# Interface mutations in a minibinder against a bacterial pyridoxamine 5'-phosphate oxidase domain protein

Target sequence: MSNDLKAKIQSVLKDPQLGVLATIKDDAPWCRYVFIQTSEDLTIRCATFKNARKVNQIEANDEVHITAGITSLTDIKPYLQIQAKATLTTDQAEKDDFWNPGLEEIFEDQNDPNFAVLIMKPYKIEYCSQDKHVPEVLTL

Starting binder sequence: SKKEKKLRNEIRTVIGFLRRLKRLFKRMKKAGYSKEEIAEEIRKQVLLMMQSIDGSFDKGIERFLSNMLSMNYKELKEVLKKV

Folding the sequences together gives this model.
């Protein structure tokens, strides 16, 4: 049951994609689009400039929310509501592990001093689909 | 000053970005991509750059990048030609 649900969630997140990342700014929500990549263990990562507004907000409050799966009303499919804790890393081993050719237009290379990685660790995920009336919930 | 040094670094970063976009533009043109495809890819890279910066750069620099999101092929070509 939980392995089946985890596999469905992995399927939604398997390819790099746009998601919406919500952070807390002075007790109010602040959202933006981010380009996310997800590992098999459901850890979600995105590249960022280390001094970005979202980074400052996460340093003050590491609770974040992510939505992903649907970007168009003409393509209705399963989607996710993700509760996570976020951290910023500038560790070179983490940056090297994350680096891919798709980043070379934005950052000079994996050693770019502006380049950092947001690591988001989900602790609760809702999977919303047409198969069920209510979201299926995975707790991590 | 620290403010002047920060601005110079931000300008250097954006110039580097624009030079990388110029190379991307040339590669796509040589590969036979349409004008629409090239413009779309350049705008996508600008959007990704802006999301990564996320308000941390000088307002004038961010406004310049934002204006690029609405540029057509000809306008983008003119901007990149100057780099």

The target was a bacterial pyridoxamine 5'-phosphate oxidase N-terminal domain-containing protein, and the binder was an 83-residue minibinder. All structures and reported effects came from computational prediction, not from measurement.

The site on the target combined a hydrophobic surface, formed by strand residue Phe49 and helix residue Ile106, with acidic Glu105 and the basic pair Arg53 and Lys54. Helix 1 of the binder lay mainly against Glu105 and Ile106, helix 2 covered the hydrophobic surface, and the following loop met the basic pair. Each candidate was made from, and compared with, the best design so far, termed the parent sequence.

## Candidate 1: M49F+F57M

M49F+F57M gave a probable improvement in binding to the target. In helix 2, binder Met49 had contacted target Phe49 and Ile106, and the new phenylalanine kept both partners. In the binder loop, Phe57 had rested against target Phe49, which Met57 only grazed. A rigid aromatic ring at position 49 may have fitted the hydrophobic surface better than flexible methionine, although neither mutation was tested alone. Both were carried forward.

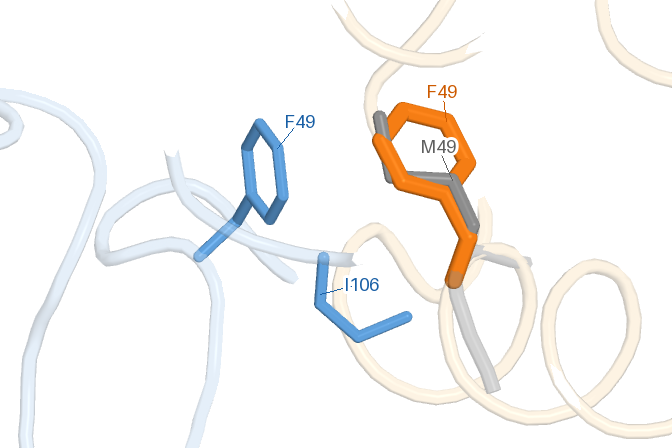
Binder mutation M49F beside target Phe49 and Ile106, with the old side chain in gray, the new one in orange and target residues in blue. In every panel, a dashed line is a polar contact in that particular model; the text follows the consensus of the predictions, so the two can differ.

## Candidate 2: F17L

In the prediction, F17L seemed to hurt binding severely. Binder Phe17, in helix 1, had lain against target Glu105 and Ile106, whereas the leucine variant could not be placed reliably on the target. Because leucine is also hydrophobic, the result suggested that the size or flat face of the ring mattered. The parent sequence was retained.

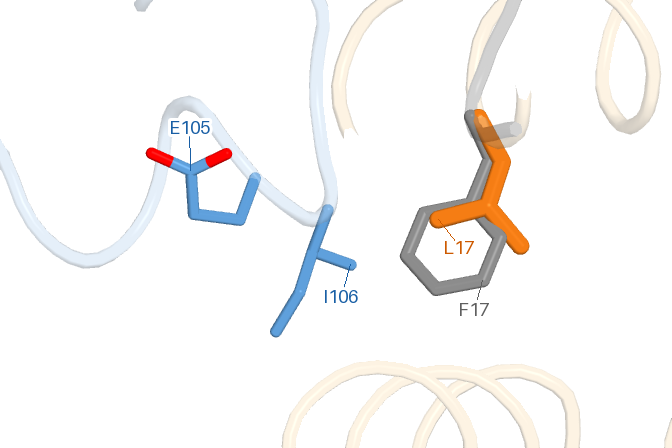
Binder mutation F17L with target Glu105 and Ile106.

## Candidate 3: Q51E+S52P

When Q51E+S52P was introduced, the predicted verdict was a large impairment. In helix 2, binder Gln51 had touched target Tyr33 and hydrogen-bonded through its backbone to target Lys54. Binder Ser52 had made backbone hydrogen bonds to target Thr48 and Phe49. No dependable arrangement emerged for the variant. Proline lacks an amide hydrogen and distorts helices, so it may have disrupted this backbone pairing, but the new charge at position 51 could also have contributed. Neither mutation was kept.

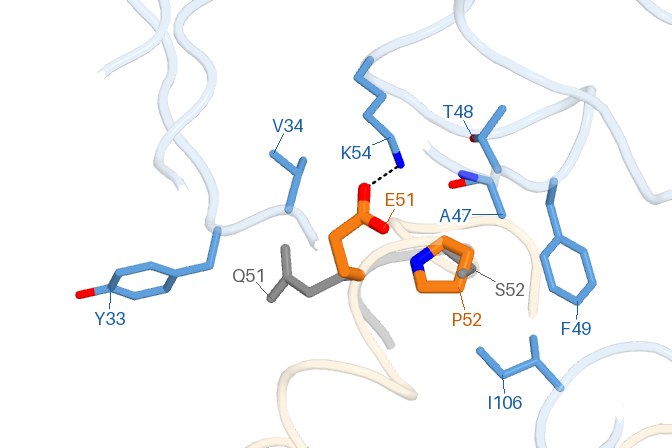
Binder mutations Q51E+S52P with target residues including Tyr33, Thr48, Phe49 and Lys54.

## Candidate 4: F17N+S52W

F17N+S52W was expected to weaken the complex greatly. A small polar amide replaced the binder ring that had covered target Glu105 and Ile106, and a bulky indole replaced the serine beside target Thr48 and Phe49. The position of the binder became uncertain. Since the milder F17L had already been damaging, loss of the ring may have sufficed, leaving the effect of tryptophan unknown. The pair was discarded.

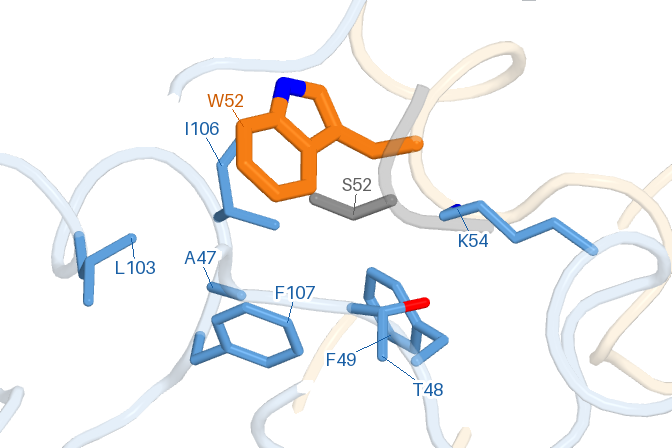
Binder mutation S52W among target residues including Thr48, Phe49, Ile106 and Phe107.

## Candidate 5: R20V+D54G

In this binder, R20V+D54G sharply reduced predicted binding. Binder Arg20, in helix 1, had hydrogen-bonded to the backbone of target Glu104, Glu105 and Ile106, while binder loop residue Asp54 had formed salt bridges with target Arg53 and Lys54. Neither replacement could supply those side-chain interactions, and no trustworthy complex was obtained. Two polar anchors were probably lost at once, so their contributions could not be separated. The parent sequence stood.

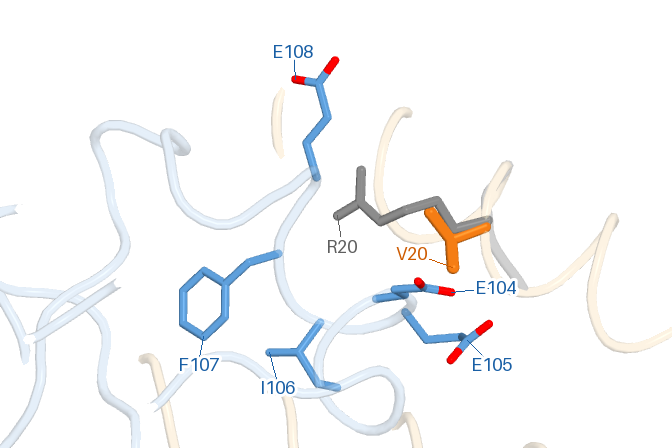
Binder mutation R20V, with the variant laid onto the earlier design's pose, beside target Glu104 through Glu108.

## Candidate 6: F17A+I53V

F17A+I53V was flagged as probably binding far more loosely than the parent sequence. Alanine removed the ring facing target Glu105 and Ile106, and valine shortened binder Ile53, which had leaned on target Phe49 from helix 2. The new contacts could not be established. The outcome was consistent with a need for binder Phe17 but said little about valine, and both mutations were dropped.

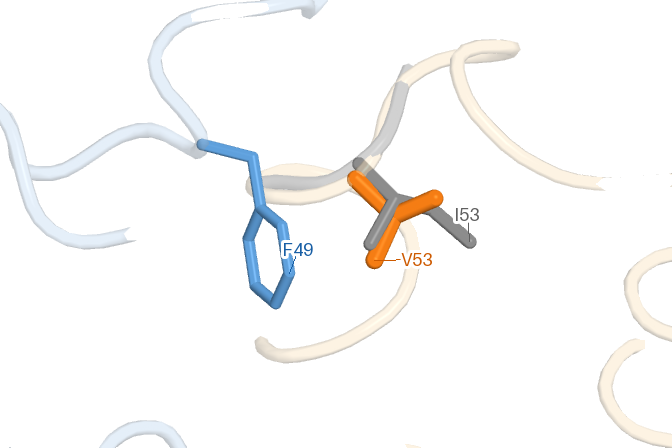
Binder mutation I53V next to target Phe49.

## Candidate 7: I53G+S56D

I53G+S56D produced a probable large impairment in binding. Binder Ile53 had contacted target Phe49, and binder loop residue Ser56 had contacted target Asn51, but the variant found no well-defined position. Glycine both removes a hydrophobic side chain and favors helix fraying, which offered a plausible explanation, although a cost from the aspartate could not be excluded. The parent sequence was unchanged.

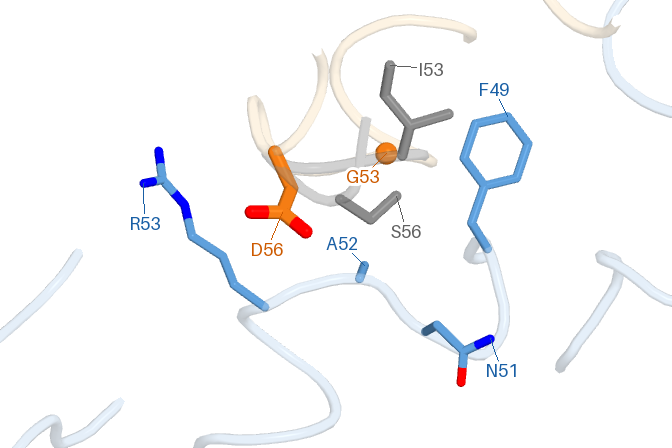
Binder mutations I53G+S56D with target Phe49, Asn51, Ala52 and Arg53.

## Candidate 8: S52M

S52M seemed to help binding in the modelled complex. Binder Ser52 had reached only target Thr48 and Phe49. Methionine touched both, extended to target Ala47, Ile106 and Phe107, and preserved the backbone hydrogen bond with target Phe49. The hydrogen bond to Thr48 disappeared, as did the contacts of binder Gln51 with target Tyr33 and, largely, of binder Leu48 with target Ile106. A flexible nonpolar chain filling the space between the target's strand and helix apparently outweighed these losses. S52M joined the parent sequence.

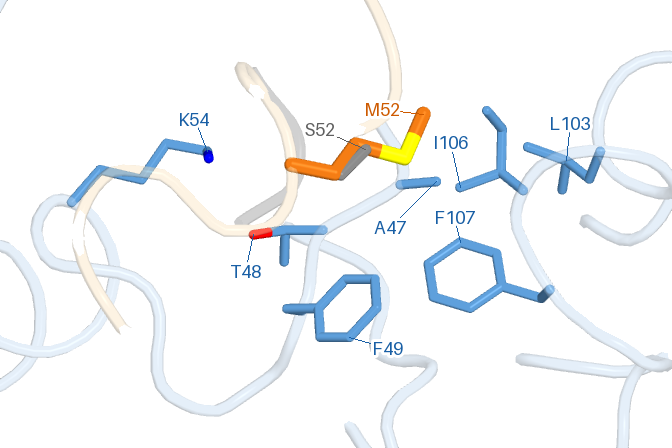
Binder mutation S52M among target residues including Ala47, Thr48, Phe49, Ile106 and Phe107.

## Candidate 9: T13H+R27A

With T13H+R27A introduced, the computed verdict was a severe impairment. In helix 1, binder His13 kept the threonine's contact with target Phe49 and added a hydrogen bond to target Asn114. Alanine, however, abolished the salt bridge from binder Arg27 to target Glu105, and binder Arg20 lost contact with target Phe107 and Glu108. The missing charge pair was a likely cause, though the larger histidine might also have shifted the helix. Neither mutation was adopted.

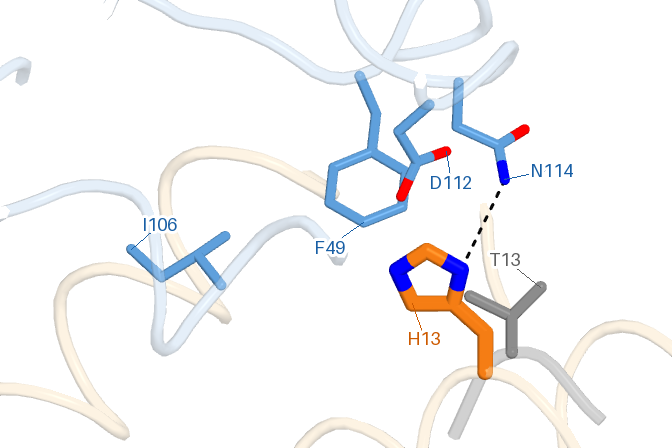
Binder mutation T13H with target Phe49, Ile106, Asp112 and Asn114.

## Candidate 10: R20Y

R20Y was expected to leave the complex much weaker. Binder Arg20 had donated hydrogen bonds to the backbone of target Glu105 and Ile106 while lying along target Glu105, Phe107 and Glu108. With tyrosine, the binder could not be docked with any certainty. Carbonyls exposed at the end of a helix suit a long, positively charged donor, a role that tyrosine presumably could not fill. Arginine was retained.

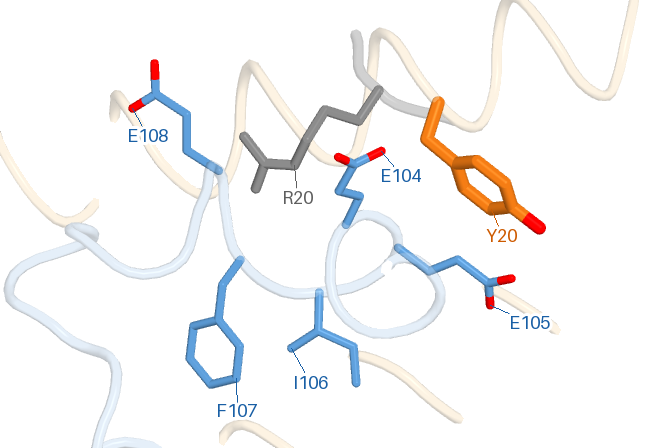
Binder mutation R20Y beside target Glu104 through Glu108.

## Candidate 11: M52Y

M52Y reduced the predicted binding of this design. Like methionine, binder Tyr52 contacted target Ala47, Phe49, Ile106 and Phe107, and it also reached Leu103. However, it lost the contact with target Thr48 and the backbone hydrogen bond with target Phe49, while binder Gln51 lost its bond to target Lys54. The rigid ring appeared to fit only by displacing the adjacent backbone, so methionine remained in the parent sequence.

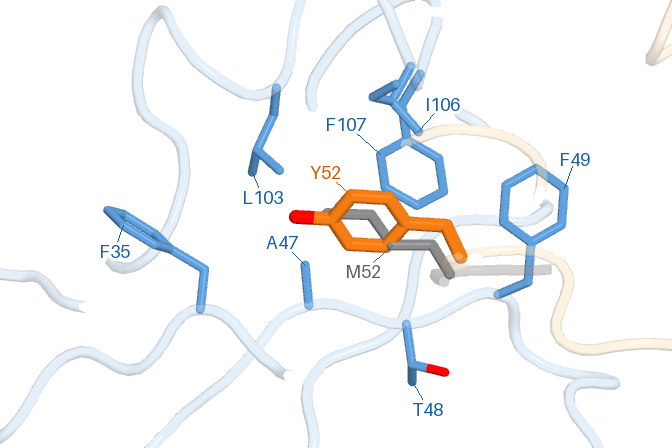
Binder mutation M52Y among target residues including Ala47, Phe49, Leu103, Ile106 and Phe107.

## Candidate 12: F17H+F49M

F17H+F49M was predicted to bind far more loosely than the parent sequence. Binder His17 exchanged the phenylalanine's packing against target Glu105 and Ile106 for a hydrogen bond to the Glu105 backbone, and binder Arg20 lost its own bond to that backbone. The restored binder Met49 still touched target Phe49 and Ile106, and binder Met57 gained contact with target Phe49. Histidine may have competed with Arg20 while providing less nonpolar cover, but the reversion at position 49 could have shared the cost. The pair was rejected.

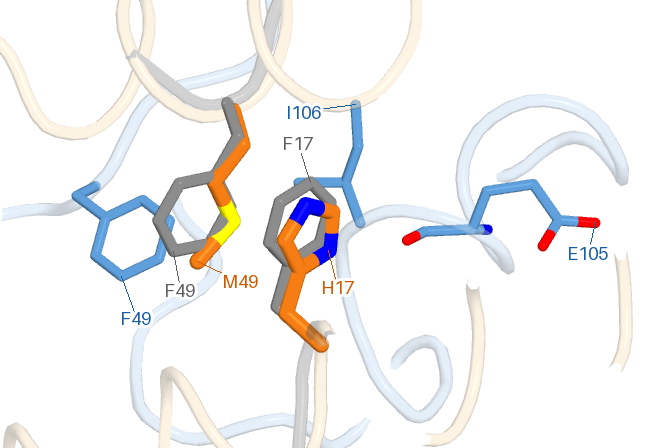
Binder mutations F17H+F49M with target Phe49, Glu105 and Ile106.

## Candidate 13: N9E

N9E was a probable wash for binding. Neither asparagine nor glutamate at this helix 1 position made a persistent contact with the target, which likely explained why the added charge mattered little. The mutation was not carried forward.

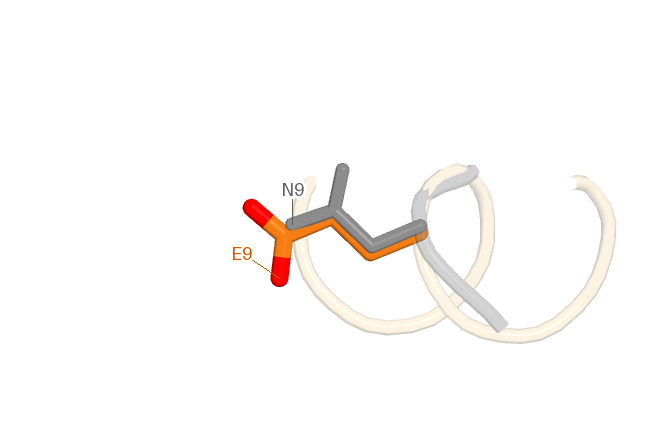
Binder mutation N9E, with no target residue close enough to be drawn.

## Candidate 14: R20M+Q45R

R20M+Q45R seemed to hurt modelled binding badly. Binder Arg20 had engaged the target backbone at Glu105 and Ile106, and binder Gln45, in helix 2, had touched Glu105. The variant gave no reliable binding geometry. Methionine preserves much of arginine's length but none of its side-chain hydrogen bonding, so the result agreed with the reading of R20Y. Any attraction between the new Arg45 and target Glu105 evidently did not compensate, and its separate effect remained unknown. Both mutations were set aside.

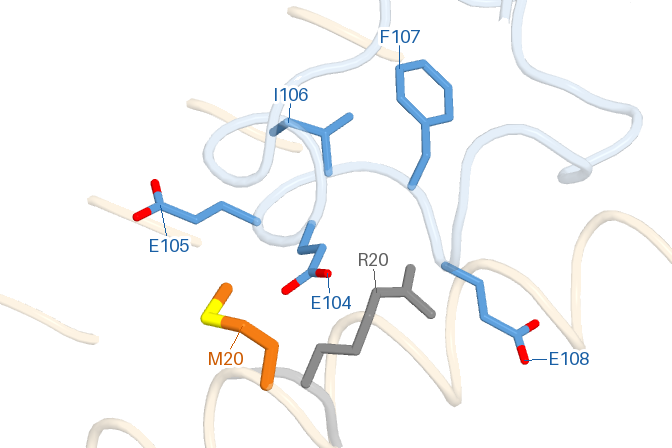
Binder mutation R20M beside target Glu104 through Glu108.

## Candidate 15: L48M+Q51L

When L48M+Q51L was introduced, the predicted verdict was improvement. In helix 2, binder Leu51 recovered the contact with target Tyr33 and kept the backbone hydrogen bond to target Lys54. Binder Met48 only brushed target Gly102 and Ile106, remaining as peripheral as the leucine before it. In the loop, binder Asp54 gained a salt bridge with target Arg32 and closer packing with Lys54, but lost its backbone-to-backbone bond with Arg53, and binder Ser56 left target Asn51. Nonpolar contact with Tyr33 and the added salt bridge may have explained the gain, although neither mutation was isolated. Both entered the parent sequence.

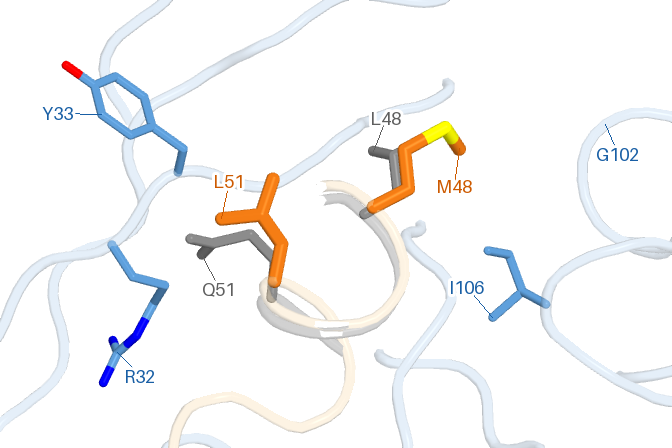
Binder mutations L48M+Q51L with target Arg32, Tyr33, Gly102 and Ile106.

## Candidate 16: F17H+F49M

Applied to the updated parent sequence, F17H+F49M was expected to weaken the complex greatly. Binder His17 again bonded to the backbone of target Glu105, this time retaining contact with Ile106, and binder Met49 kept both hydrophobic partners. Binder Arg20 gained a bond to the target Glu104 backbone, and binder Ser56 returned to target Asn51. Binder Asp54 regained its backbone pairing with target Arg53 but lost packing against Lys54. These contacts did not readily explain so large a decline, and they argued against competition with Arg20 as the main cause. The pair was again rejected.

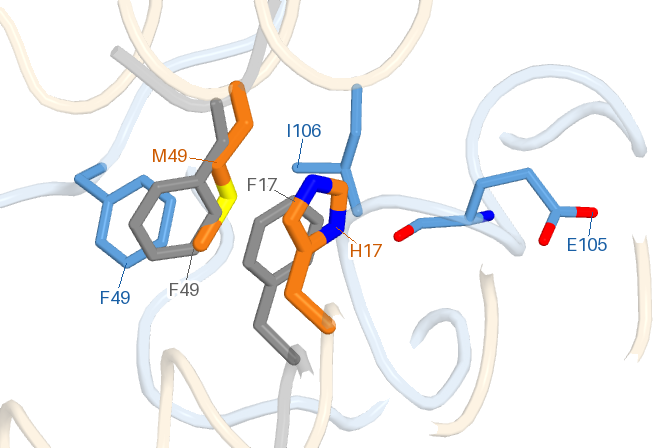
Binder mutations F17H+F49M beside target Phe49, Glu105 and Ile106.

## The design carrying L48M+M49F+Q51L+S52M+F57M

Candidate 15 was the best design overall. It was predicted to bind far better than the starting design, and its interface was modelled with confidence.

Final binder sequence: SKKEKKLRNEIRTVIGFLRRLKRLFKRMKKAGYSKEEIAEEIRKQVLMFMLMIDGSMDKGIERFLSNMLSMNYKELKEVLKKV

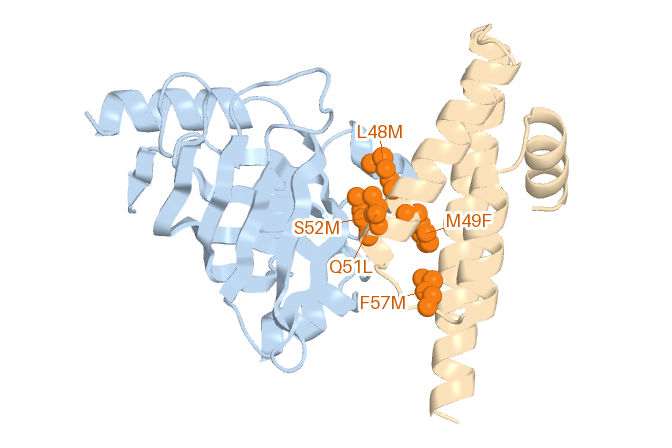
The whole final complex, with the target in pale blue, the binder in pale orange and side chains that differ from the start as orange spheres.

## What the predictions favored

On binder helix 1, the predictions favored phenylalanine at position 17, against target Glu105 and Ile106, and arginine at position 20, bonded to their backbone. Single mutations supported both preferences. Evidence for the salt bridges came only from paired mutations, but it favored keeping binder Arg27 opposite target Glu105, and binder Asp54 among target Arg32, Arg53 and Lys54.

On binder helix 2, the predictions favored nonpolar side chains that left the backbone hydrogen bonds to the target largely intact. The clearest case was position 52, where flexible methionine outperformed both small serine and rigid tyrosine. Less directly, they supported phenylalanine at binder position 49 and isoleucine at 53 over target Phe49, and leucine at 51 against target Tyr33.

The changes to avoid were smaller or more polar residues at binder position 17, loss of the arginine at 20, and, with less certainty, removal of the salt bridges or insertion of proline or glycine into the contact region of helix 2.